# A helical minibinder against a Halanaerobium nucleotidyl transferase domain

A phenylalanine on one of the target's helices marks the centre of this site, with a tyrosine and a methionine beside it and charged residues around the rim. The target is a polymerase nucleotidyl transferase domain-containing protein from Halanaerobium, and the design is an 85-residue minibinder. Every structure and binding effect here is computed, not measured.

Target sequence: MTGQEIIEFLQSNRSILNRFGIKSIALFGSYVSGQANNNSDIDLLVEFKEGEKTFDNYMDLKFYLEDNLNKDVDLVIKDALKEELKEDILGSAKYAQA

Starting binder: SMEEKKMIKALKEFAEEHFELVVNDLRERLGLSLKDAEKMAEKILGKTMKRVFEILPGKGPSVKEIRKEFIKSLHEILEEEIAKQ

Modelled complex:
């Protein structure tokens, strides 16, 4: 599974993903840089809508994505990113369009 | 050791990342005040860090391995604590 295939999945299923309370979702990390292998986790950057930032929504989204992608998914919360990490992650992230 | 210090630092950063999510869960699911939810969230995240530190070897695990165990443990501990209510 390629990074482009992951982006297409996220875009095609955006309405379902929005039910978990997300405002945005983006691919970053090894699947964007081309360094991913069969054991690589899918790294996703997420924002939750105001009032929907709960651990239940976080885990439900994680489980949904893992079940559909057959890969481990690492959800990183965008508004919790440390300042020193923001430039690297945000500069390379590929957002799924609403 | 230096390796243990690195694991503790990573665990603290993961706890900071998820703190608000846990607080919001506790407020919604248990009806707690903000202050009480924050206190309970600190307890839950502290137990999570302790469990991860006890499960993983102090040397060898990558940051990604630590994060995987942290998220798994946080989920389990949060549900355990809510069930006690």
């Amino acid at each position: 599974m390629t990074g482009q295939e992951i982006i297409e999945f996220l875009q095609s299923n955006r309405s379902i993903l929005n039910r978990f309370g997300i405002k945005s979702i983006a691919l970053f990390g090894s699947y964007v840089s081309g360094q991913a292998n069969n054991n690589s986790d899918i790294d996703l950057l997420v924002e939750f809508k105001e009032g929907e930032k709960t651990f239940d929504n976080y885990m439900d989204l994680k489980f949904y994505l893992e079940d559909n992608l057959n890969k481990d998914v690492d959800l990183v919360i965008k508004d919790a990113l440390k300042e020193e990490l923001k430039e690297d992650i945000l500069g390379s992230a590929k957002y799924a369009q609403a | 050791s230096m390796e243990e210090k690195k694991m503790i630092k990573a665990l603290k950063e993961f706890a900071e990342e998820h703190f608000e999510l846990v607080v919001n869960d506790l407020r919604e699911r248990l009806g707690l005040s903000l202050k009480d939810a924050e206190k309970m969230a600190e307890k839950i995240l502290g137990k999570t860090m302790k469990r991860v530190f006890e499960i993983l070897p102090g040397k060898g695990p990558s940051v990604k391995e630590i994060r995987k165990e942290f998220i798994k443990s946080l989920h389990e501990i949060l549900e355990e604590e809510i069930a006690k209510q």

The binder presents helices 1 and 3. Its L21, I71, L74, H75 and L78 cover the nonpolar patch around target F55, Y58 and M59, while its E17, N24, D25 and R67 hydrogen-bond to the target's backbone. Each step mutates the baseline, meaning the best design so far, and is compared with it.

## Step 1: L21W+R29K+E79H

L21W+R29K+E79H ranks worse than the starting design. The tryptophan keeps the leucine's contacts and also reaches target F48, the lysine retains the salt bridge to target D56, and the histidine removes a negative charge near that aspartate. However, binder E17 loses its hold on target I77, and binder H18 its hydrogen bond to target Y58. The bulky indole may displace its neighbours, though no mutation is isolated here.

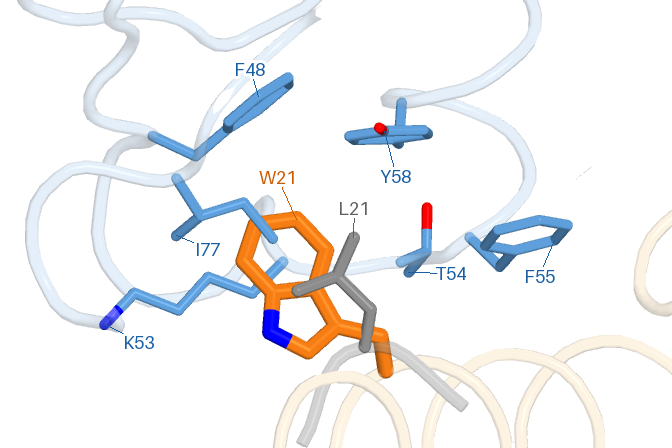
L21W among target F48, F55, Y58 and I77, with the old side chain gray, the new one orange and target residues blue. Here and below, any dashes link polar atoms that lie close in one sampled model; the discussion ignores those that don't recur across predictions.

## Step 2: E17L

With E17L, computed binding goes down sharply. The glutamate lies against target I77 and A80 and hydrogen-bonds to the backbone of I77, a strand residue. Leucine cannot make that bond and keeps only the A80 contact. Binder H18 also lets go of target Y58, and binder R67 of the target L75 backbone.

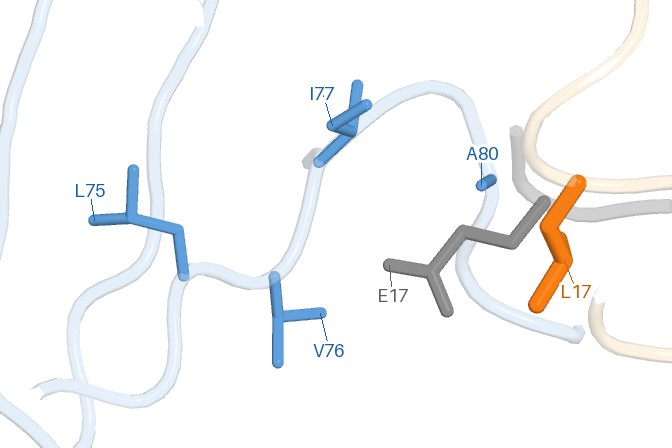
E17L beside target L75, V76, I77 and A80.

## Step 3: E17P

E17P is predicted to be very harmful. Proline likewise touches target A80 without bonding to I77, and the hydrogen bond from binder H18 to target Y58 disappears again. Proline may also strain helix 1, but the missing backbone bond is an explanation it shares with leucine.

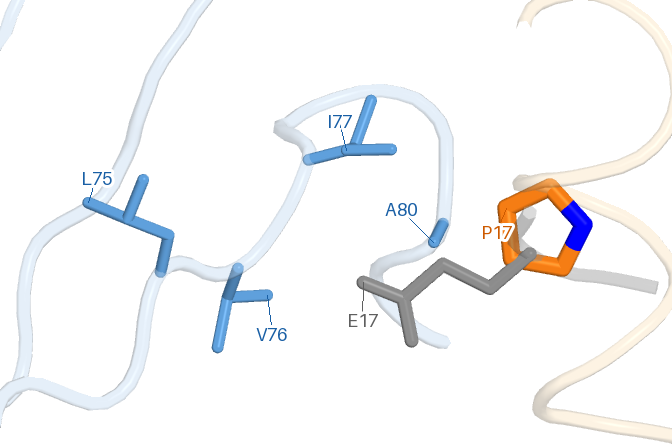
E17P with target V76, I77 and A80.

## Step 4: E13D+F14Y

E13D+F14Y ranks better and becomes the baseline. Binder E13 only rests against target K82, whereas the shorter aspartate also forms a salt bridge with it. Neither aromatic residue at binder position 14 has a lasting contact with the target. The new charge pair is a plausible cause, although the tyrosine could contribute from within the binder.

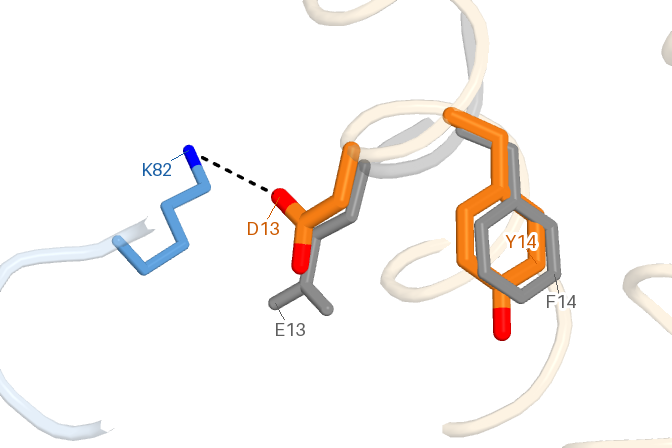
E13D+F14Y shown with target K82.

## Step 5: E17M+I71M

E17M+I71M ranks far worse, and the binder can no longer be placed reliably. In the baseline, binder E17 bonds to the target I77 backbone, and binder I71 nestles among target Y58, M59 and K62. Losing the carboxylate might be enough, given the earlier steps, so the effect of I71M remains unknown.

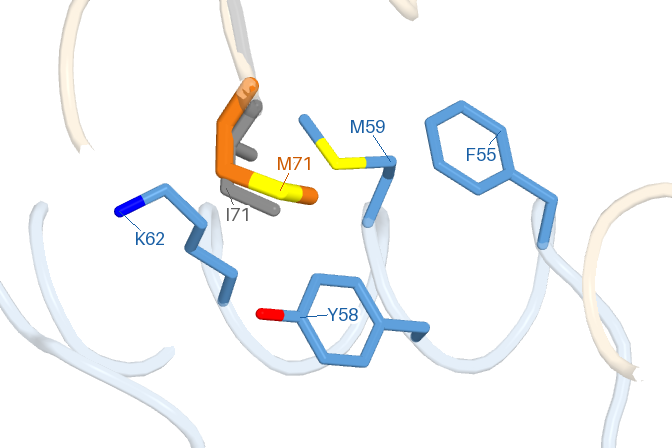
I71M near target F55, Y58, M59 and K62.

## Step 6: N24E

Computed binding drops steeply with N24E. The asparagine hydrogen-bonds to the backbone of target K53 and leans on T54, while glutamate only grazes them. Binder D25 also loses its bond to the target F55 backbone. An amide can donate a hydrogen bond and a carboxylate cannot, which may be the difference that matters.

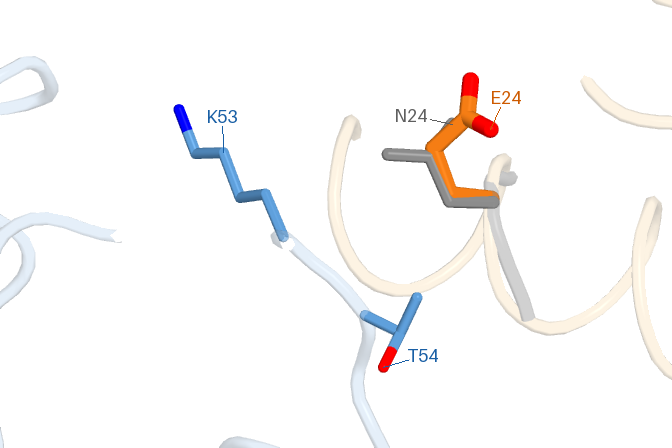
N24E next to target K53 and T54.

## Step 7: K64H+L78M

The helix 3 pair K64H+L78M is predicted to be strongly harmful. The lysine's salt bridge to target D43 gives way to a glancing contact between histidine and target D74. Methionine still sits against target F55, as leucine does in the baseline. The lost charge is the visible change, but a poorer fit on the ring cannot be excluded.

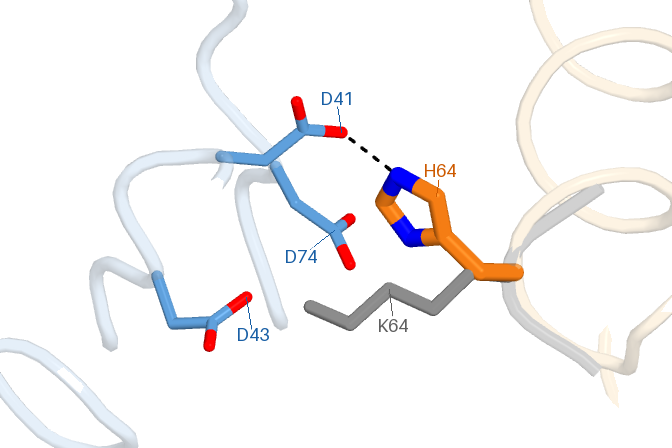
K64H with target D41, D43 and D74.

## Step 8: E28I+K68Q+L74V

E28I+K68Q+L74V ranks much worse than the baseline. Glutamine trades the lysine's salt bridges with target D41 and D72 for a hydrogen bond to D72, and binder K64 shifts from target D43 toward D41 and N39. Binder position 28 stays peripheral, and the valine still meets target F55. Weaker pairing with the acidic rim is a likely contributor.

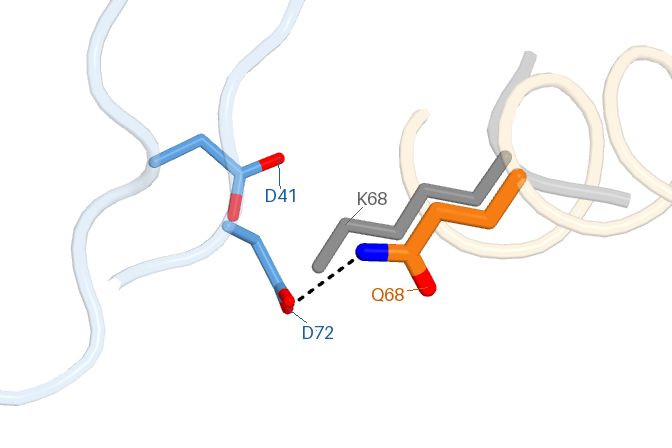
K68Q beside target D41 and D72.

## Step 9: E16Y+I71L

E16Y+I71L sends computed binding far down and leaves no dependable binding mode. Tyrosine removes the charge that pairs binder E16 with target K82, and leucine alters the shape presented to target Y58, M59 and K62. Either could be responsible.

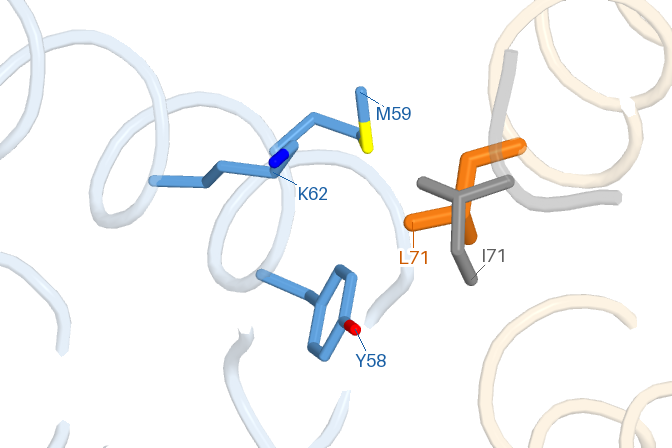
I71L with target Y58, M59 and K62.

## Step 10: N24F+D25R+E79R

N24F+D25R+E79R is predicted to be highly harmful, with the binder's position left uncertain. The arginines replace acids near target D56, which looks attractive on charge alone. But binder N24 and D25 hydrogen-bond to the backbone of target K53, F55 and D56, and much larger side chains probably cannot preserve that close fit.

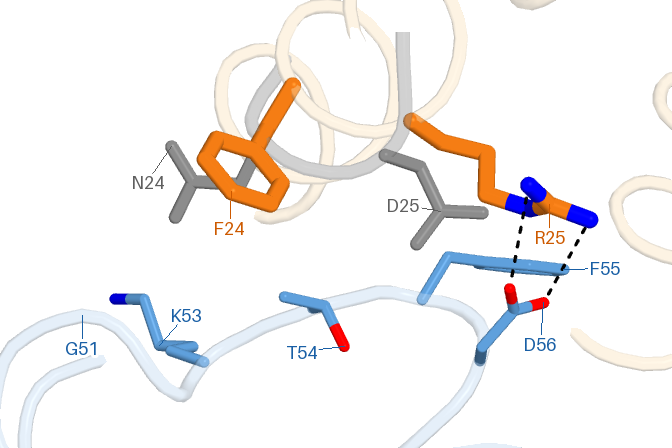
N24F+D25R alongside target K53, T54, F55 and D56.

## Step 11: D25M+R29N

D25M+R29N ranks far worse and yields no convincing complex. Methionine lacks the aspartate oxygens that engage the backbone of target F55 and D56, and asparagine cannot replace the arginine's salt bridge to D56. Any relief of charge repulsion appears to be outweighed.

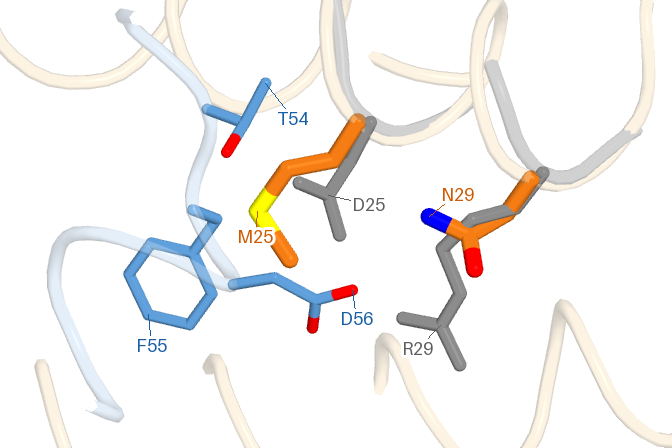
D25M+R29N laid onto the earlier design's pose, with target T54, F55 and D56.

## Step 12: K68Y

K68Y alone brings computed binding down a long way, and the docking becomes unreliable. The lysine pairs with target D41 and D72, which a neutral aromatic ring cannot do. Together with the K68Q combination, this suggests that these acidic loops favor a positive partner.

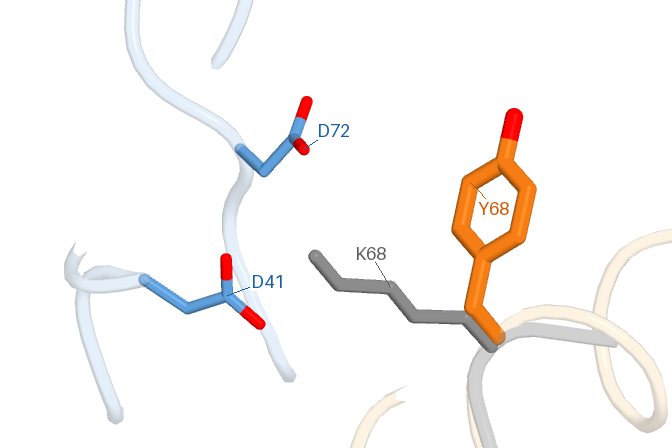
K68Y overlaid on the earlier design's pose, near target D41 and D72.

## Step 13: D13A+D25E+L74R

D13A+D25E+L74R is predicted to do severe harm, and no trustworthy placement emerges. Alanine gives up the salt bridge to target K82, glutamate lengthens a side chain fitted against the target backbone, and arginine puts charge where leucine meets target F55. Each is a plausible liability, and they cannot be separated.

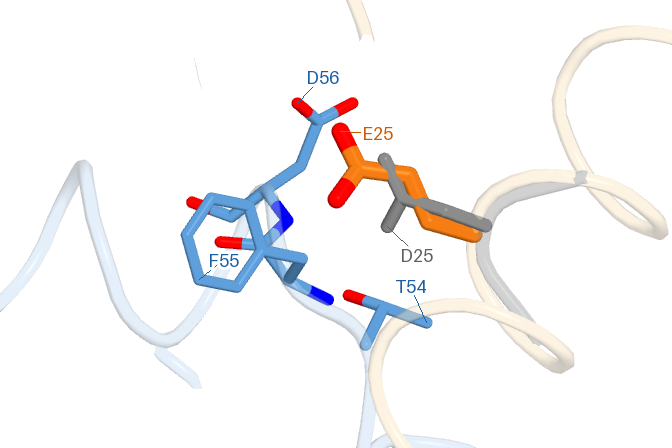
D25E superimposed on the earlier design's pose, with target T54, F55 and D56.

## Step 14: H18M+K50A+E65Q

Computed binding goes up with H18M+K50A+E65Q, and all three are carried forward. The histidine touches and hydrogen-bonds to target Y58; methionine forgoes that bond and lies against both F55 and Y58. A flexible nonpolar chain seems well suited to these rings. Binder positions 50 and 65 have no persistent target contact before or after, though they may help indirectly.

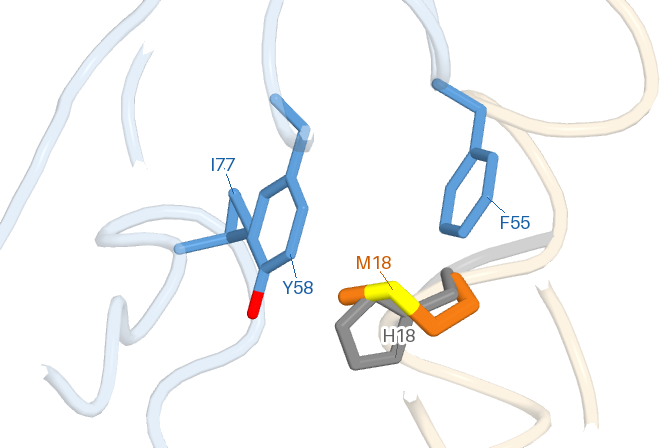
H18M beside target F55, Y58 and I77.

## Step 15: L21D

L21D ranks far worse, with no well-defined complex. The leucine fits against target K53, T54, F55 and Y58, and its main chain hydrogen-bonds to that of F55. Aspartate would remove nonpolar surface and bury a charge beside the rings. That could explain why it is more disruptive than the earlier combination containing tryptophan.

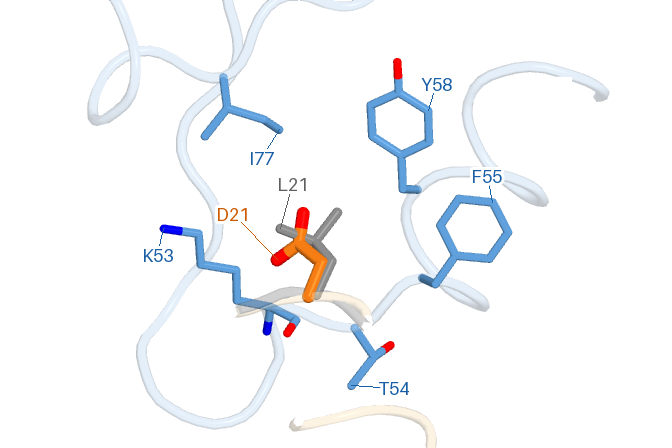
L21D laid onto the earlier design's pose, among target K53, T54, F55, Y58 and I77.

## Step 16: E17D

E17D is predicted to be harmful. Aspartate keeps the contact with target A80 but loses I77, and forms a salt bridge with target K82 while binder D13 loses its own. Charge alone is apparently insufficient: the glutamate's extra methylene seems necessary to reach the strand backbone.

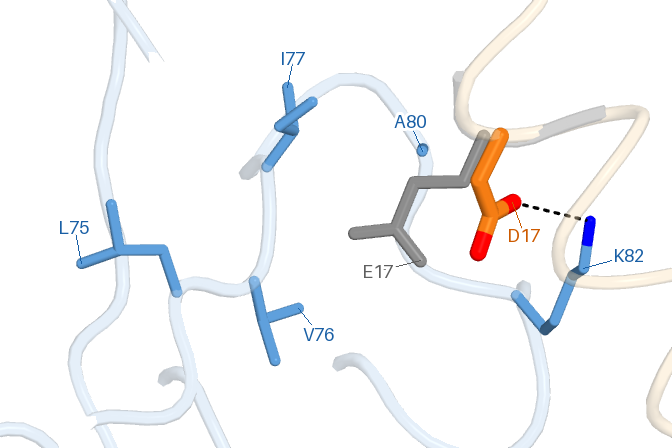
E17D with target I77, A80 and K82.

## Step 17: D25T

D25T is predicted to be helpful and is kept. The aspartate bonds to the backbone of target F55 and D56, but holds its negative charge close to that of D56. Threonine retains the F55 bond without the repulsion. It gives up the D56 bond and the packing on those residues, and binder N24 comes off target T54. The trade suggests that a short, neutral, polar residue suits this spot, consistent with the poorer combinations containing arginine, methionine or glutamate.

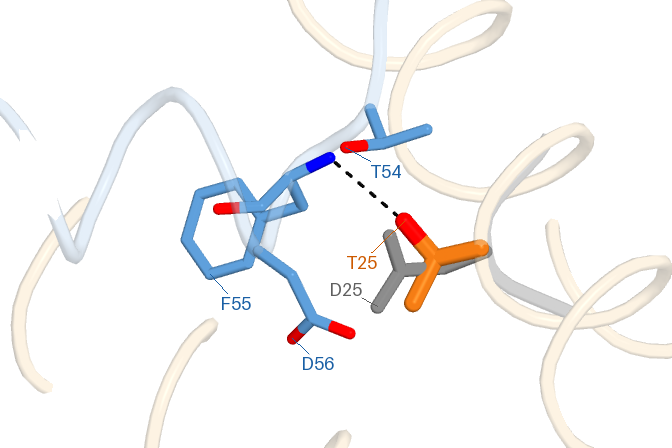
D25T next to target T54, F55 and D56.

## The design with E13D+F14Y+H18M+D25T+K50A+E65Q

The best design overall combines steps 4, 14 and 17. It ranks far better than the start, and its interface is predicted with confidence.

Final binder: SMEEKKMIKALKDYAEEMFELVVNTLRERLGLSLKDAEKMAEKILGKTMARVFEILPGKGPSVKQIRKEFIKSLHEILEEEIAKQ

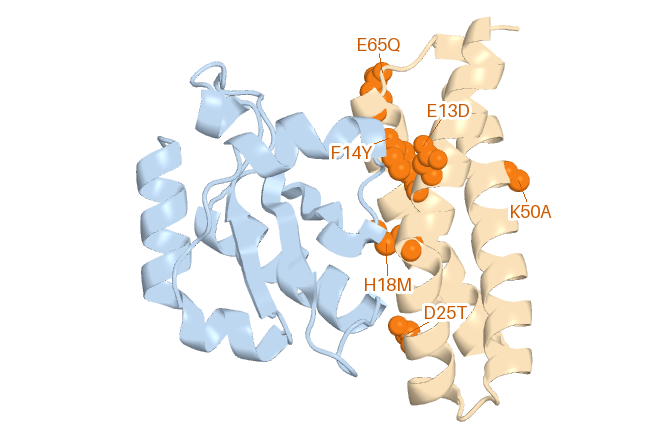
The final complex, with the target pale blue, the binder pale orange and side chains that differ from the start as orange spheres.

## What this target wants from a binder

The predictions favor nonpolar cover for target F55, Y58 and M59, supplied by binder M18 and L21 on helix 1 and by I71, L74 and L78, with the ring of H75, on helix 3. Support is most direct for L21, since positions 18, 71, 74 and 78 change only in combinations and H75 is untested.

Around that patch, they favor polar side chains sized to meet the target's backbone: glutamate at binder position 17 for target I77, asparagine at 24 for target K53, and threonine at 25 for target F55. At the rim, the modelled interface pairs opposite charges. Binder D13 and E16 face target K82, binder E20 faces target K53, and binder K9, R29 and R67 meet target E84, D56 and D74 respectively. Binder K68 bridges to target D41 and D72.

The changes to avoid in the binder, by these predictions, are an acid at 21 or 24, a shorter or nonpolar residue at 17, loss of the positive charge at 68, and probably a long side chain at 25.